# Mutating a nanobody against a clostridial S4 domain protein

The target was an RNA-binding S4 domain-containing protein from Clostridia.

Target sequence: MTHEVSVRPPFIRLDALLKLCNLVQSGGEAKTLIQEGQVCLNGAICTERSKKIREGDVVILGDELIRVSFHEAE

Starting nanobody, numbered sequentially rather than by an antibody scheme: QVQLQESGGGLVQAGGSLRLSCVASGRITSNIIMVWFRQAPGKERKFVAAIRSSSTDYAESVKGRFTISRDNAKNTVHLQMNSLKPEDTAVYYCHSYNTRTRAQYWGKGTQVTVSS

This is the structural model for those sequences.
Amino acid sequence: MTHEVSVRPPFIRLDALLKLCNLVQSGGEAKTLIQEGQVCLNGAICTERSKKIREGDVVILGDELIRVSFHEAE
Amino acid sequence: QVQLQESGGGLVQAGGSLRLSCVASGRITSNIIMVWFRQAPGKERKFVAAIRSSSTDYAESVKGRFTISRDNAKNTVHLQMNSLKPEDTAVYYCHSYNTRTRAQYWGKGTQVTVSS
């Protein structure tokens, strides 16, 4: 499944992104998945839960592909 | 172990087109996501396009100009690049991600240079 997620600039944390996509139920669950090496960022395993994700990045977790876009506040 | 070989890069003037190919040494199964990345000099590698089964995804900067496709019988993925701009100049990398095993493979890259 592909997620295109609209977020406020300048970034979203990797753990927050997984929670926003409903791929985890908590920050602790996100931390576990990330630190176990289950998350791929731009073609490399990423174990840093606080990694800043921006437009132009792609995150893959299992069968899920995640991309972000930025929106300006009104 | 899967090996990926890109081809089709080169020098082209702005407004021109190129077609990149990536040949995989193994079958591209339904669990495989094929991804194009690009890396401009001094910059981080960025997502360009991905294809999975019949689903495709594009970076915003290339939507409407680039088309990703695949030929499973030939284990090949293509990136048709139209209306090229100087900012498209980069090394383009083919990437294979197996969603079941998490195995990942990279090609060596092919240079695309767009002159004004």

All structures and binding effects here were computed rather than measured, and may be mistaken.

## Q104M

With Q104M in CDR3, the modelled interaction got stronger. The binder's Gln104 had only grazed the target's Cys40, Gly43, Ala44 and Ile45, whereas methionine settled against all of them. A flexible, nonpolar side chain probably suited this largely apolar patch better than an amide. Although binder Lys46 and Thr99 lost some packing, this design became the incumbent.

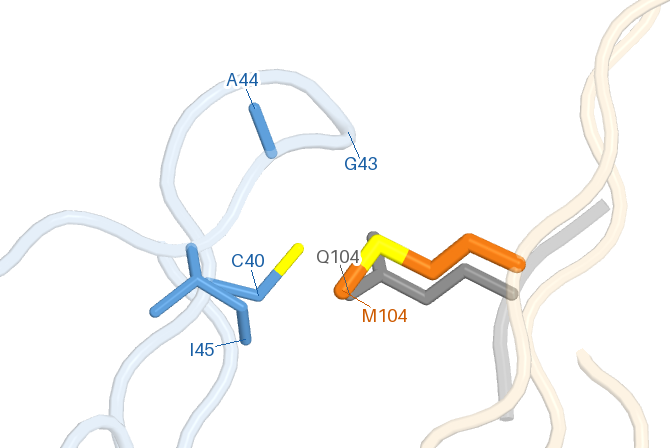
Q104M beside target Cys40, Gly43, Ala44 and Ile45, with the old side chain gray, the new one orange and target residues blue. Dashes in these pictures mark polar contacts in a single prediction; the description keeps to bonds found in a majority of the models.

## T99G

T99G, also in CDR3, came out behind in the prediction. Threonine had hydrogen-bonded to the target's Asp63, while glycine merely brushed target Gly62. Removing the side chain may have cost both contact and loop rigidity. Elsewhere, binder Asp57 traded its hydrogen bond to target Thr2 for a salt bridge with target Arg67. Thr99 stayed.

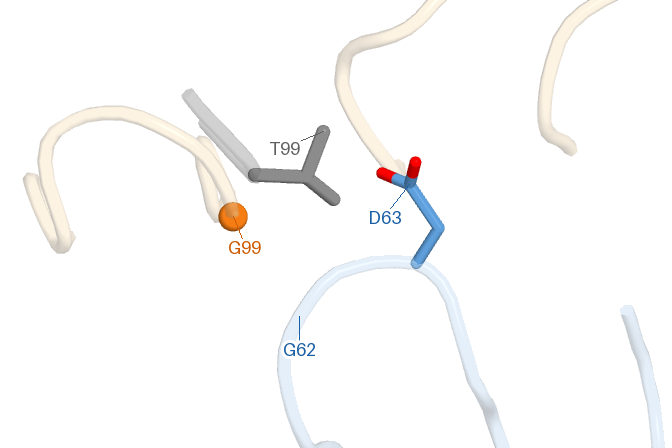
T99G near target Gly62 and Asp63.

## D57K

The CDR2 mutation D57K was predicted to destabilize the complex severely. Aspartate had lain against the target's Thr2 and hydrogen-bonded to it, despite the like charge of target Glu4 nearby. Lysine might have complemented that glutamate, but the nanobody could no longer be placed reliably. Repulsion from the target's Arg67 was one possible cause, and Asp57 was retained.

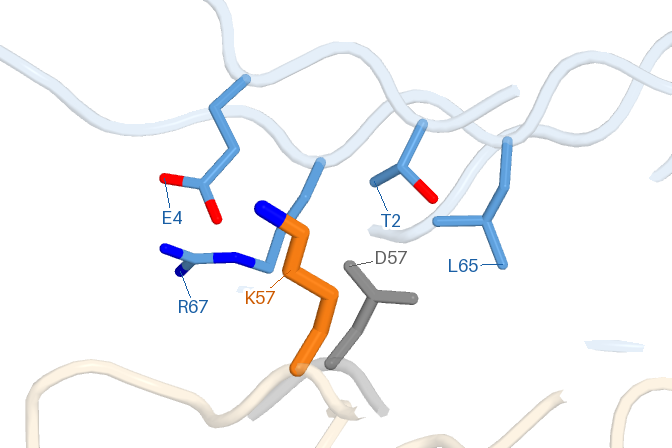
D57K with target Thr2, Glu4, Leu65 and Arg67.

## T99R

T99R left the modelled interaction essentially unchanged. Arginine replaced the threonine's hydrogen bond to target Asp63 with a salt bridge and leaned on target Gly62. An exposed ion pair often repays little more than the cost of shedding water and ordering a long side chain, which may have applied here. The incumbent stood.

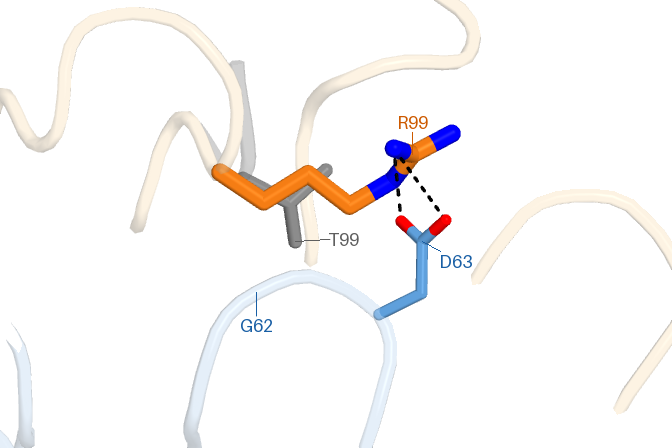
T99R next to target Gly62 and Asp63.

## Y97R

After Y97R in CDR3, the modelled interface deteriorated sharply. The tyrosine had rested on the target's Ile60, and with arginine no dependable binding mode emerged. A charged group was presumably a poor match for that hydrophobic surface. The mutation was dropped.

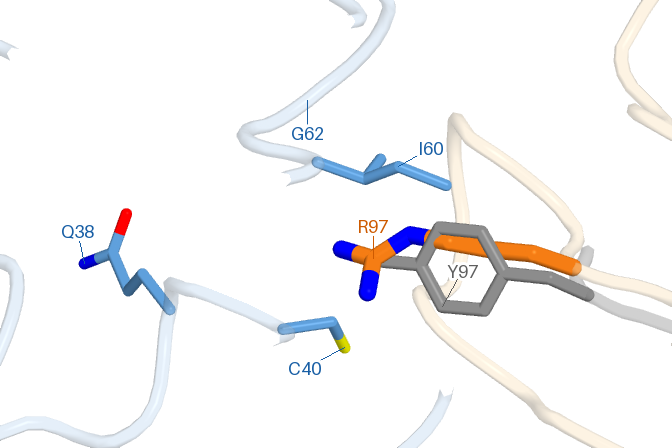
Y97R among target Gln38, Cys40, Ile60 and Gly62.

## I33E

I33E, in CDR1, was expected to reduce affinity greatly. Isoleucine had made only glancing contact with target Ile60, yet glutamate left the orientation of the complex uncertain. A carboxylate was probably costly so close to the target's nonpolar Ile60 and Leu65 and its acidic Asp63. The incumbent kept Ile33.

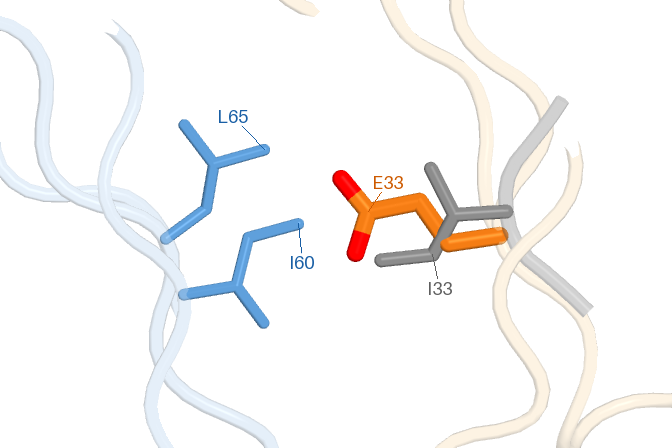
I33E near target Ile60 and Leu65.

## A59W

A59W in CDR2 made the modelled interaction weaker. Alanine had scarcely reached the target's Arg67, while tryptophan spread over target Glu55, Gly56 and Val68. The extra contact did not explain the loss, though the bulky ring may have been awkward to accommodate. Ala59 remained.

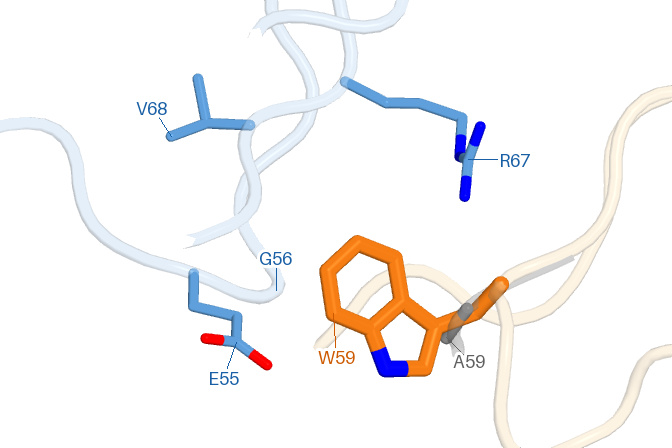
A59W with target Glu55, Gly56, Arg67 and Val68.

## Y58R + T99V

Together, Y58R in CDR2 and T99V in CDR3 came out ahead in the prediction. Arg58 kept the main-chain hydrogen bond that tyrosine had made to the target's Arg67. Val99 rested against target Asp63 instead of hydrogen-bonding to it.

Nearby, binder Arg52 and Asp57 gave up hydrogen bonds to target Thr2 and formed salt bridges, Arg52 with target Asp63 and Asp57 with target Arg67. That rearrangement may have helped, but neither mutation could be credited separately. Both were carried forward.

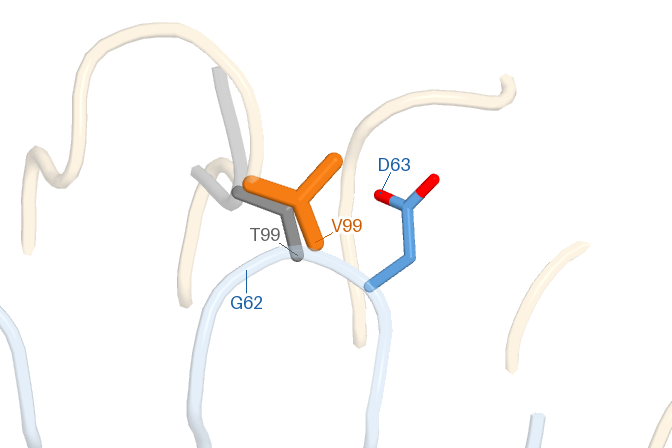
The T99V mutation of this pair, beside target Gly62 and Asp63.

## Y97H

Y97H was predicted to stabilize the complex. Histidine lay against the target's Cys40 and Ile60, just as tyrosine did in the incumbent, and binder Met104 lost its contact with target Ile45. The contacts offered no clear reason for the gain, although a smaller flat ring may have fitted more comfortably. His97 joined the incumbent.

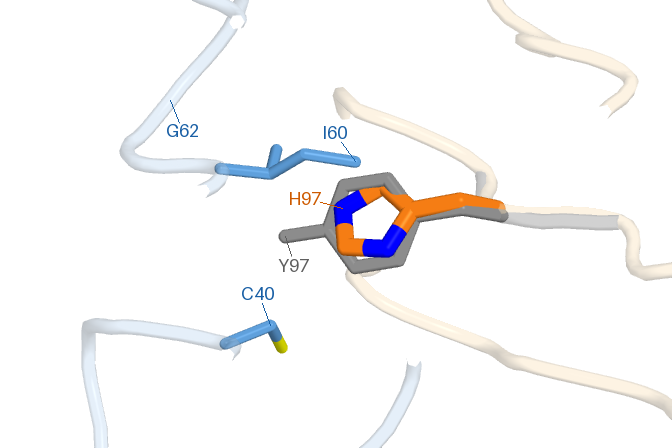
Y97H with target Cys40, Ile60 and Gly62.

## H97N

H97N came out far behind in the prediction. Asparagine still touched target Ile60 but lost the histidine's contact with target Cys40. It can mimic some of histidine's hydrogen bonding, so the result suggested that the ring's surface mattered more than its polarity. His97 was kept.

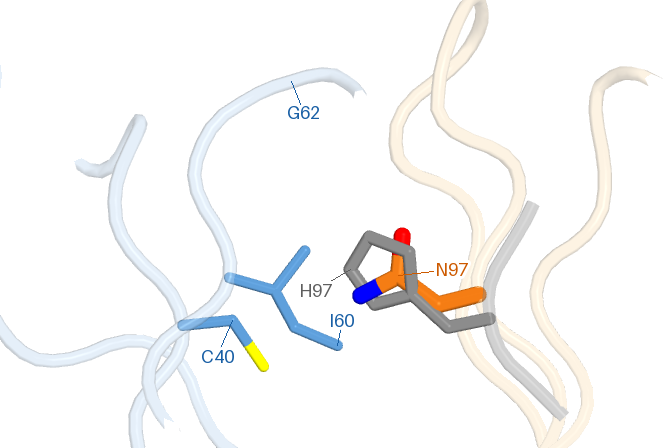
H97N near target Cys40, Ile60 and Gly62.

## I33Y

With I33Y, the modelled interface improved. Isoleucine had rested on the target's Ile60, whereas tyrosine reached target Asp63 and Leu65 and hydrogen-bonded to the backbone of Met1 and Asp63. Unlike the glutamate tried earlier, it offered a broad ring and an uncharged polar tip, which probably suited this mixed surface.

Binder Glu60 also gained a salt bridge with target Arg67, and binder Arg102 a hydrogen bond to the backbone of target Gln38. This design became the incumbent.

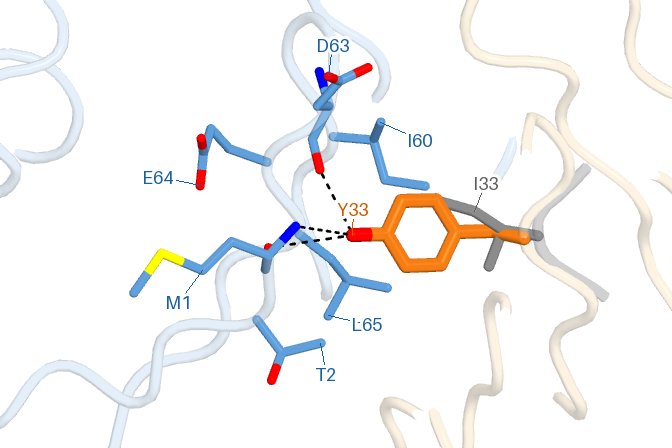
I33Y among target Met1, Thr2, Ile60, Asp63, Glu64 and Leu65.

## R58Q

R58Q made no appreciable difference to predicted affinity. Glutamine preserved the hydrogen bond to target Arg67, as expected for a bond made by the main chain, so the positive charge at binder position 58 appeared unnecessary. Binder Arg102 lost its contacts with target Gln38 at no evident net cost. Arg58 stayed.

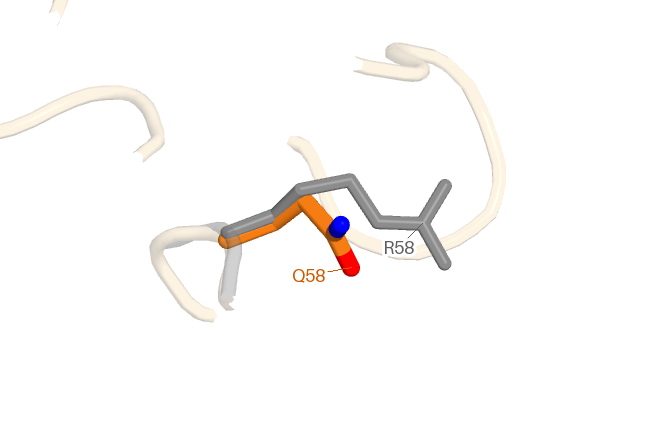
R58Q, with no target residue close enough to be drawn.

## V99T

The reversion V99T came out level in the prediction. Threonine sat against target Gly62 and Asp63 as valine had, and added a hydrogen bond to Asp63, which binder Arg52 also approached more closely. The hydroxyl may simply have exchanged water for a protein partner. This hinted that valine alone did not explain the earlier paired gain, though the background had since changed. Val99 was retained.

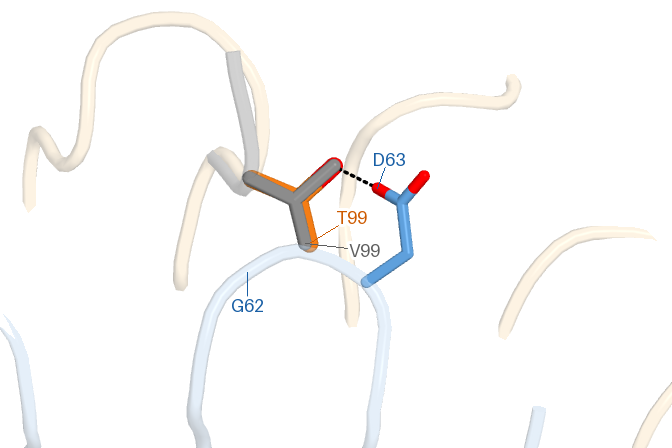
V99T beside target Gly62 and Asp63.

## H97I

H97I was expected to reduce affinity. Isoleucine covered the same target residues, Cys40 and Ile60, and binder Met104 regained target Ile45. However, the salt bridge from binder Glu60 to target Arg67 disappeared, as did the bond from binder Arg102 to the backbone of target Gly37. A branched side chain may have seated the nanobody differently, and histidine stayed.

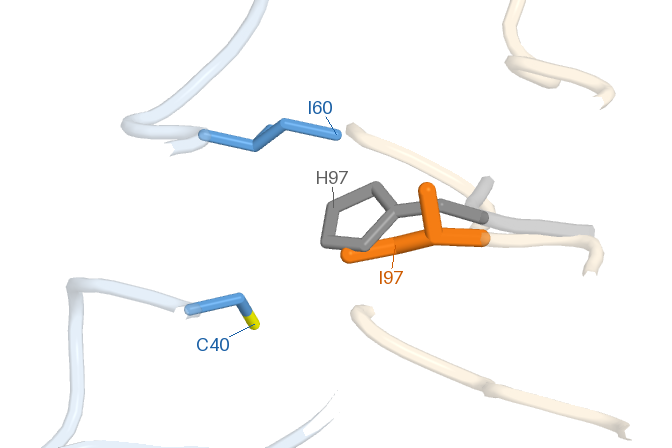
H97I against target Cys40 and Ile60.

## R52K + R102G

Combining R52K in CDR2 with R102G in CDR3 neither strengthened nor weakened the modelled interaction noticeably. Lys52 maintained the salt bridge to target Asp63. Gly102 made no lasting contact, whereas arginine had lain on target Gln38 and hydrogen-bonded to the backbone of Gly37 and Gln38. Binder Tyr33 picked up target Ile60. The Arg102 contacts therefore looked dispensable, although compensation between the mutations could not be excluded. Neither was adopted.

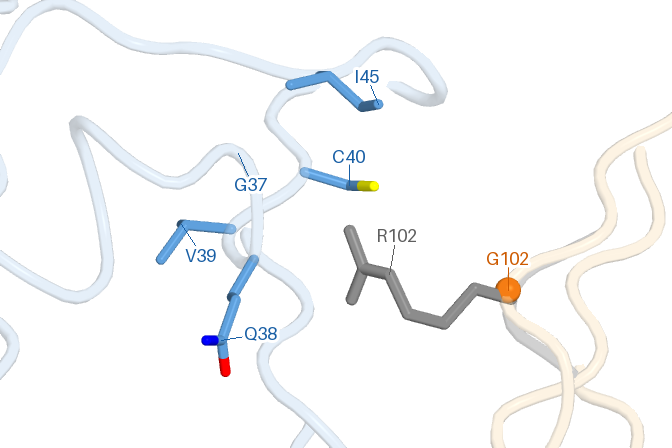
The R102G mutation of this pair, with target Gly37, Gln38, Val39, Cys40 and Ile45.

## H97M

Under H97M, the modelled interaction got weaker. Methionine held on to target Ile60 but not Cys40. As with isoleucine, binder Met104 regained target Ile45 while binder Glu60 lost its salt bridge to target Arg67. Hydrophobicity alone seemed insufficient here, and the incumbent was unchanged.

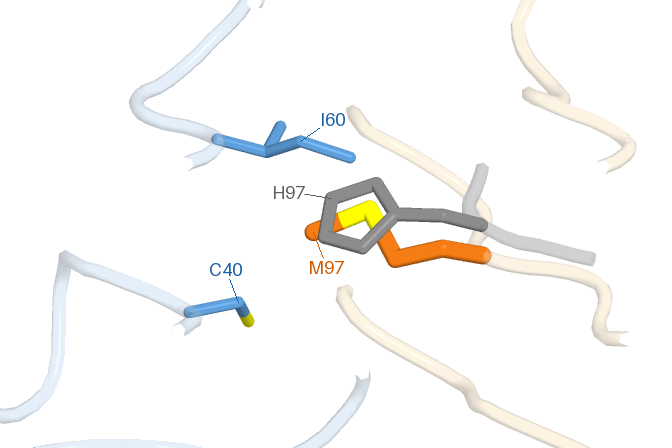
H97M near target Cys40 and Ile60.

## H97Y

Restoring tyrosine with H97Y was predicted to destabilize the complex. The ring still met target Cys40 and Ile60, and binder Tyr33 and Met104 gained packing. However, binder Val99 lost target Asp63, and binder Arg102 lost its bonds to the target backbone. The larger ring may have nudged CDR3 out of place. His97 remained, in agreement with the earlier comparison.

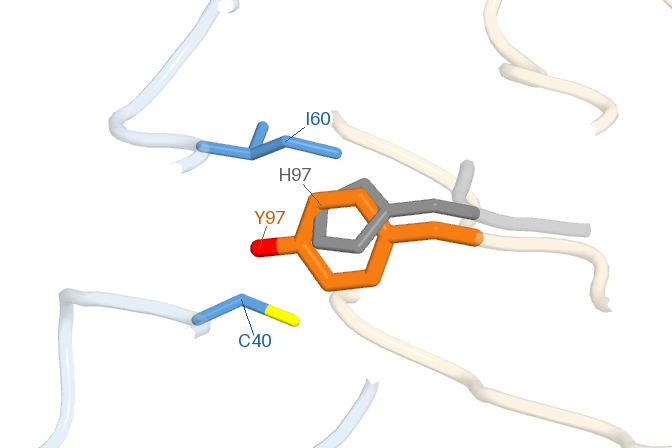
H97Y with target Cys40 and Ile60.

## M104F

M104F came out behind in the prediction. Phenylalanine extended the methionine's contacts from target Cys40 and Gly43 to Ala44 and Ile45, and binder Trp106 gained a hydrogen bond to the backbone of target Gly43. Against that, binder Glu60 lost its salt bridge and binder Arg102 its bond to target Gly37. The rigid ring may have shifted the nanobody where methionine could adapt. Met104 was kept.

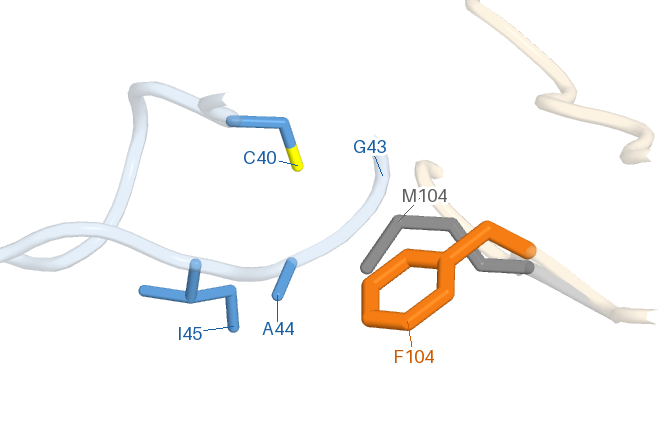
M104F beside target Cys40, Gly43, Ala44 and Ile45.

## The final design

The best design overall was the one completed by I33Y, carrying I33Y + Y58R + Y97H + T99V + Q104M. It came out far ahead of the starting nanobody in the prediction, with a confidently modelled interface.

Final sequence: QVQLQESGGGLVQAGGSLRLSCVASGRITSNIYMVWFRQAPGKERKFVAAIRSSSTDRAESVKGRFTISRDNAKNTVHLQMNSLKPEDTAVYYCHSHNVRTRAMYWGKGTQVTVSS

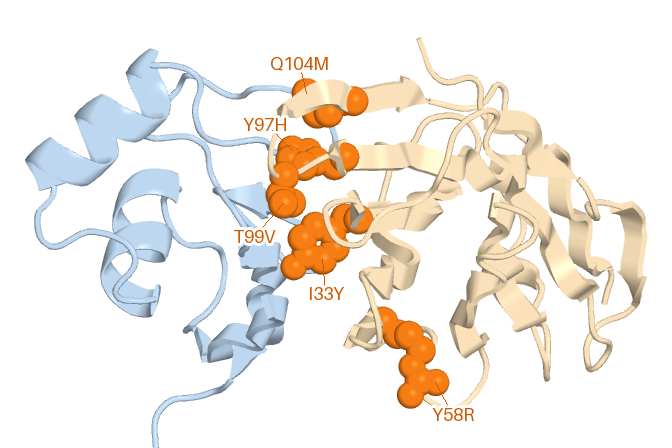
The whole final complex, with the target pale blue, the binder pale orange and side chains that differ from the start as orange spheres.

## What this target wants from a binder

The predictions favored close-fitting cover of the target's Cys40, Gly43 and Ile60. At binder position 97, histidine did best, ahead of tyrosine and the aliphatic side chains, while arginine and asparagine fared very poorly. At 104, flexible methionine surpassed both glutamine and phenylalanine. At 33, the preference was for tyrosine, which could touch target Leu65 while hydrogen-bonding to the target backbone.

Charge pairing surrounded this core. Binder Asp57 and Glu60 met target Arg67, and a basic residue at binder position 52 met target Asp63. The framework contributed too, with Phe37 and Phe47 on target Val58, Trp106 on target Gly43, and hydrogen bonds from Arg45 and Phe47 to the backbone of target Asn42 and Gly56, respectively. These framework residues were never varied, so their importance remained untested.

Other binder positions were more permissive: 58 accepted arginine or glutamine, 99 accepted threonine, valine or arginine, and Arg102 appeared replaceable. The predictions argued against glutamate at 33, lysine at 57, glycine at 99 and added bulk at 59 or 104. Extra contacts alone were a poor guide, since both Trp59 and Phe104 touched more of the target yet were expected to reduce affinity.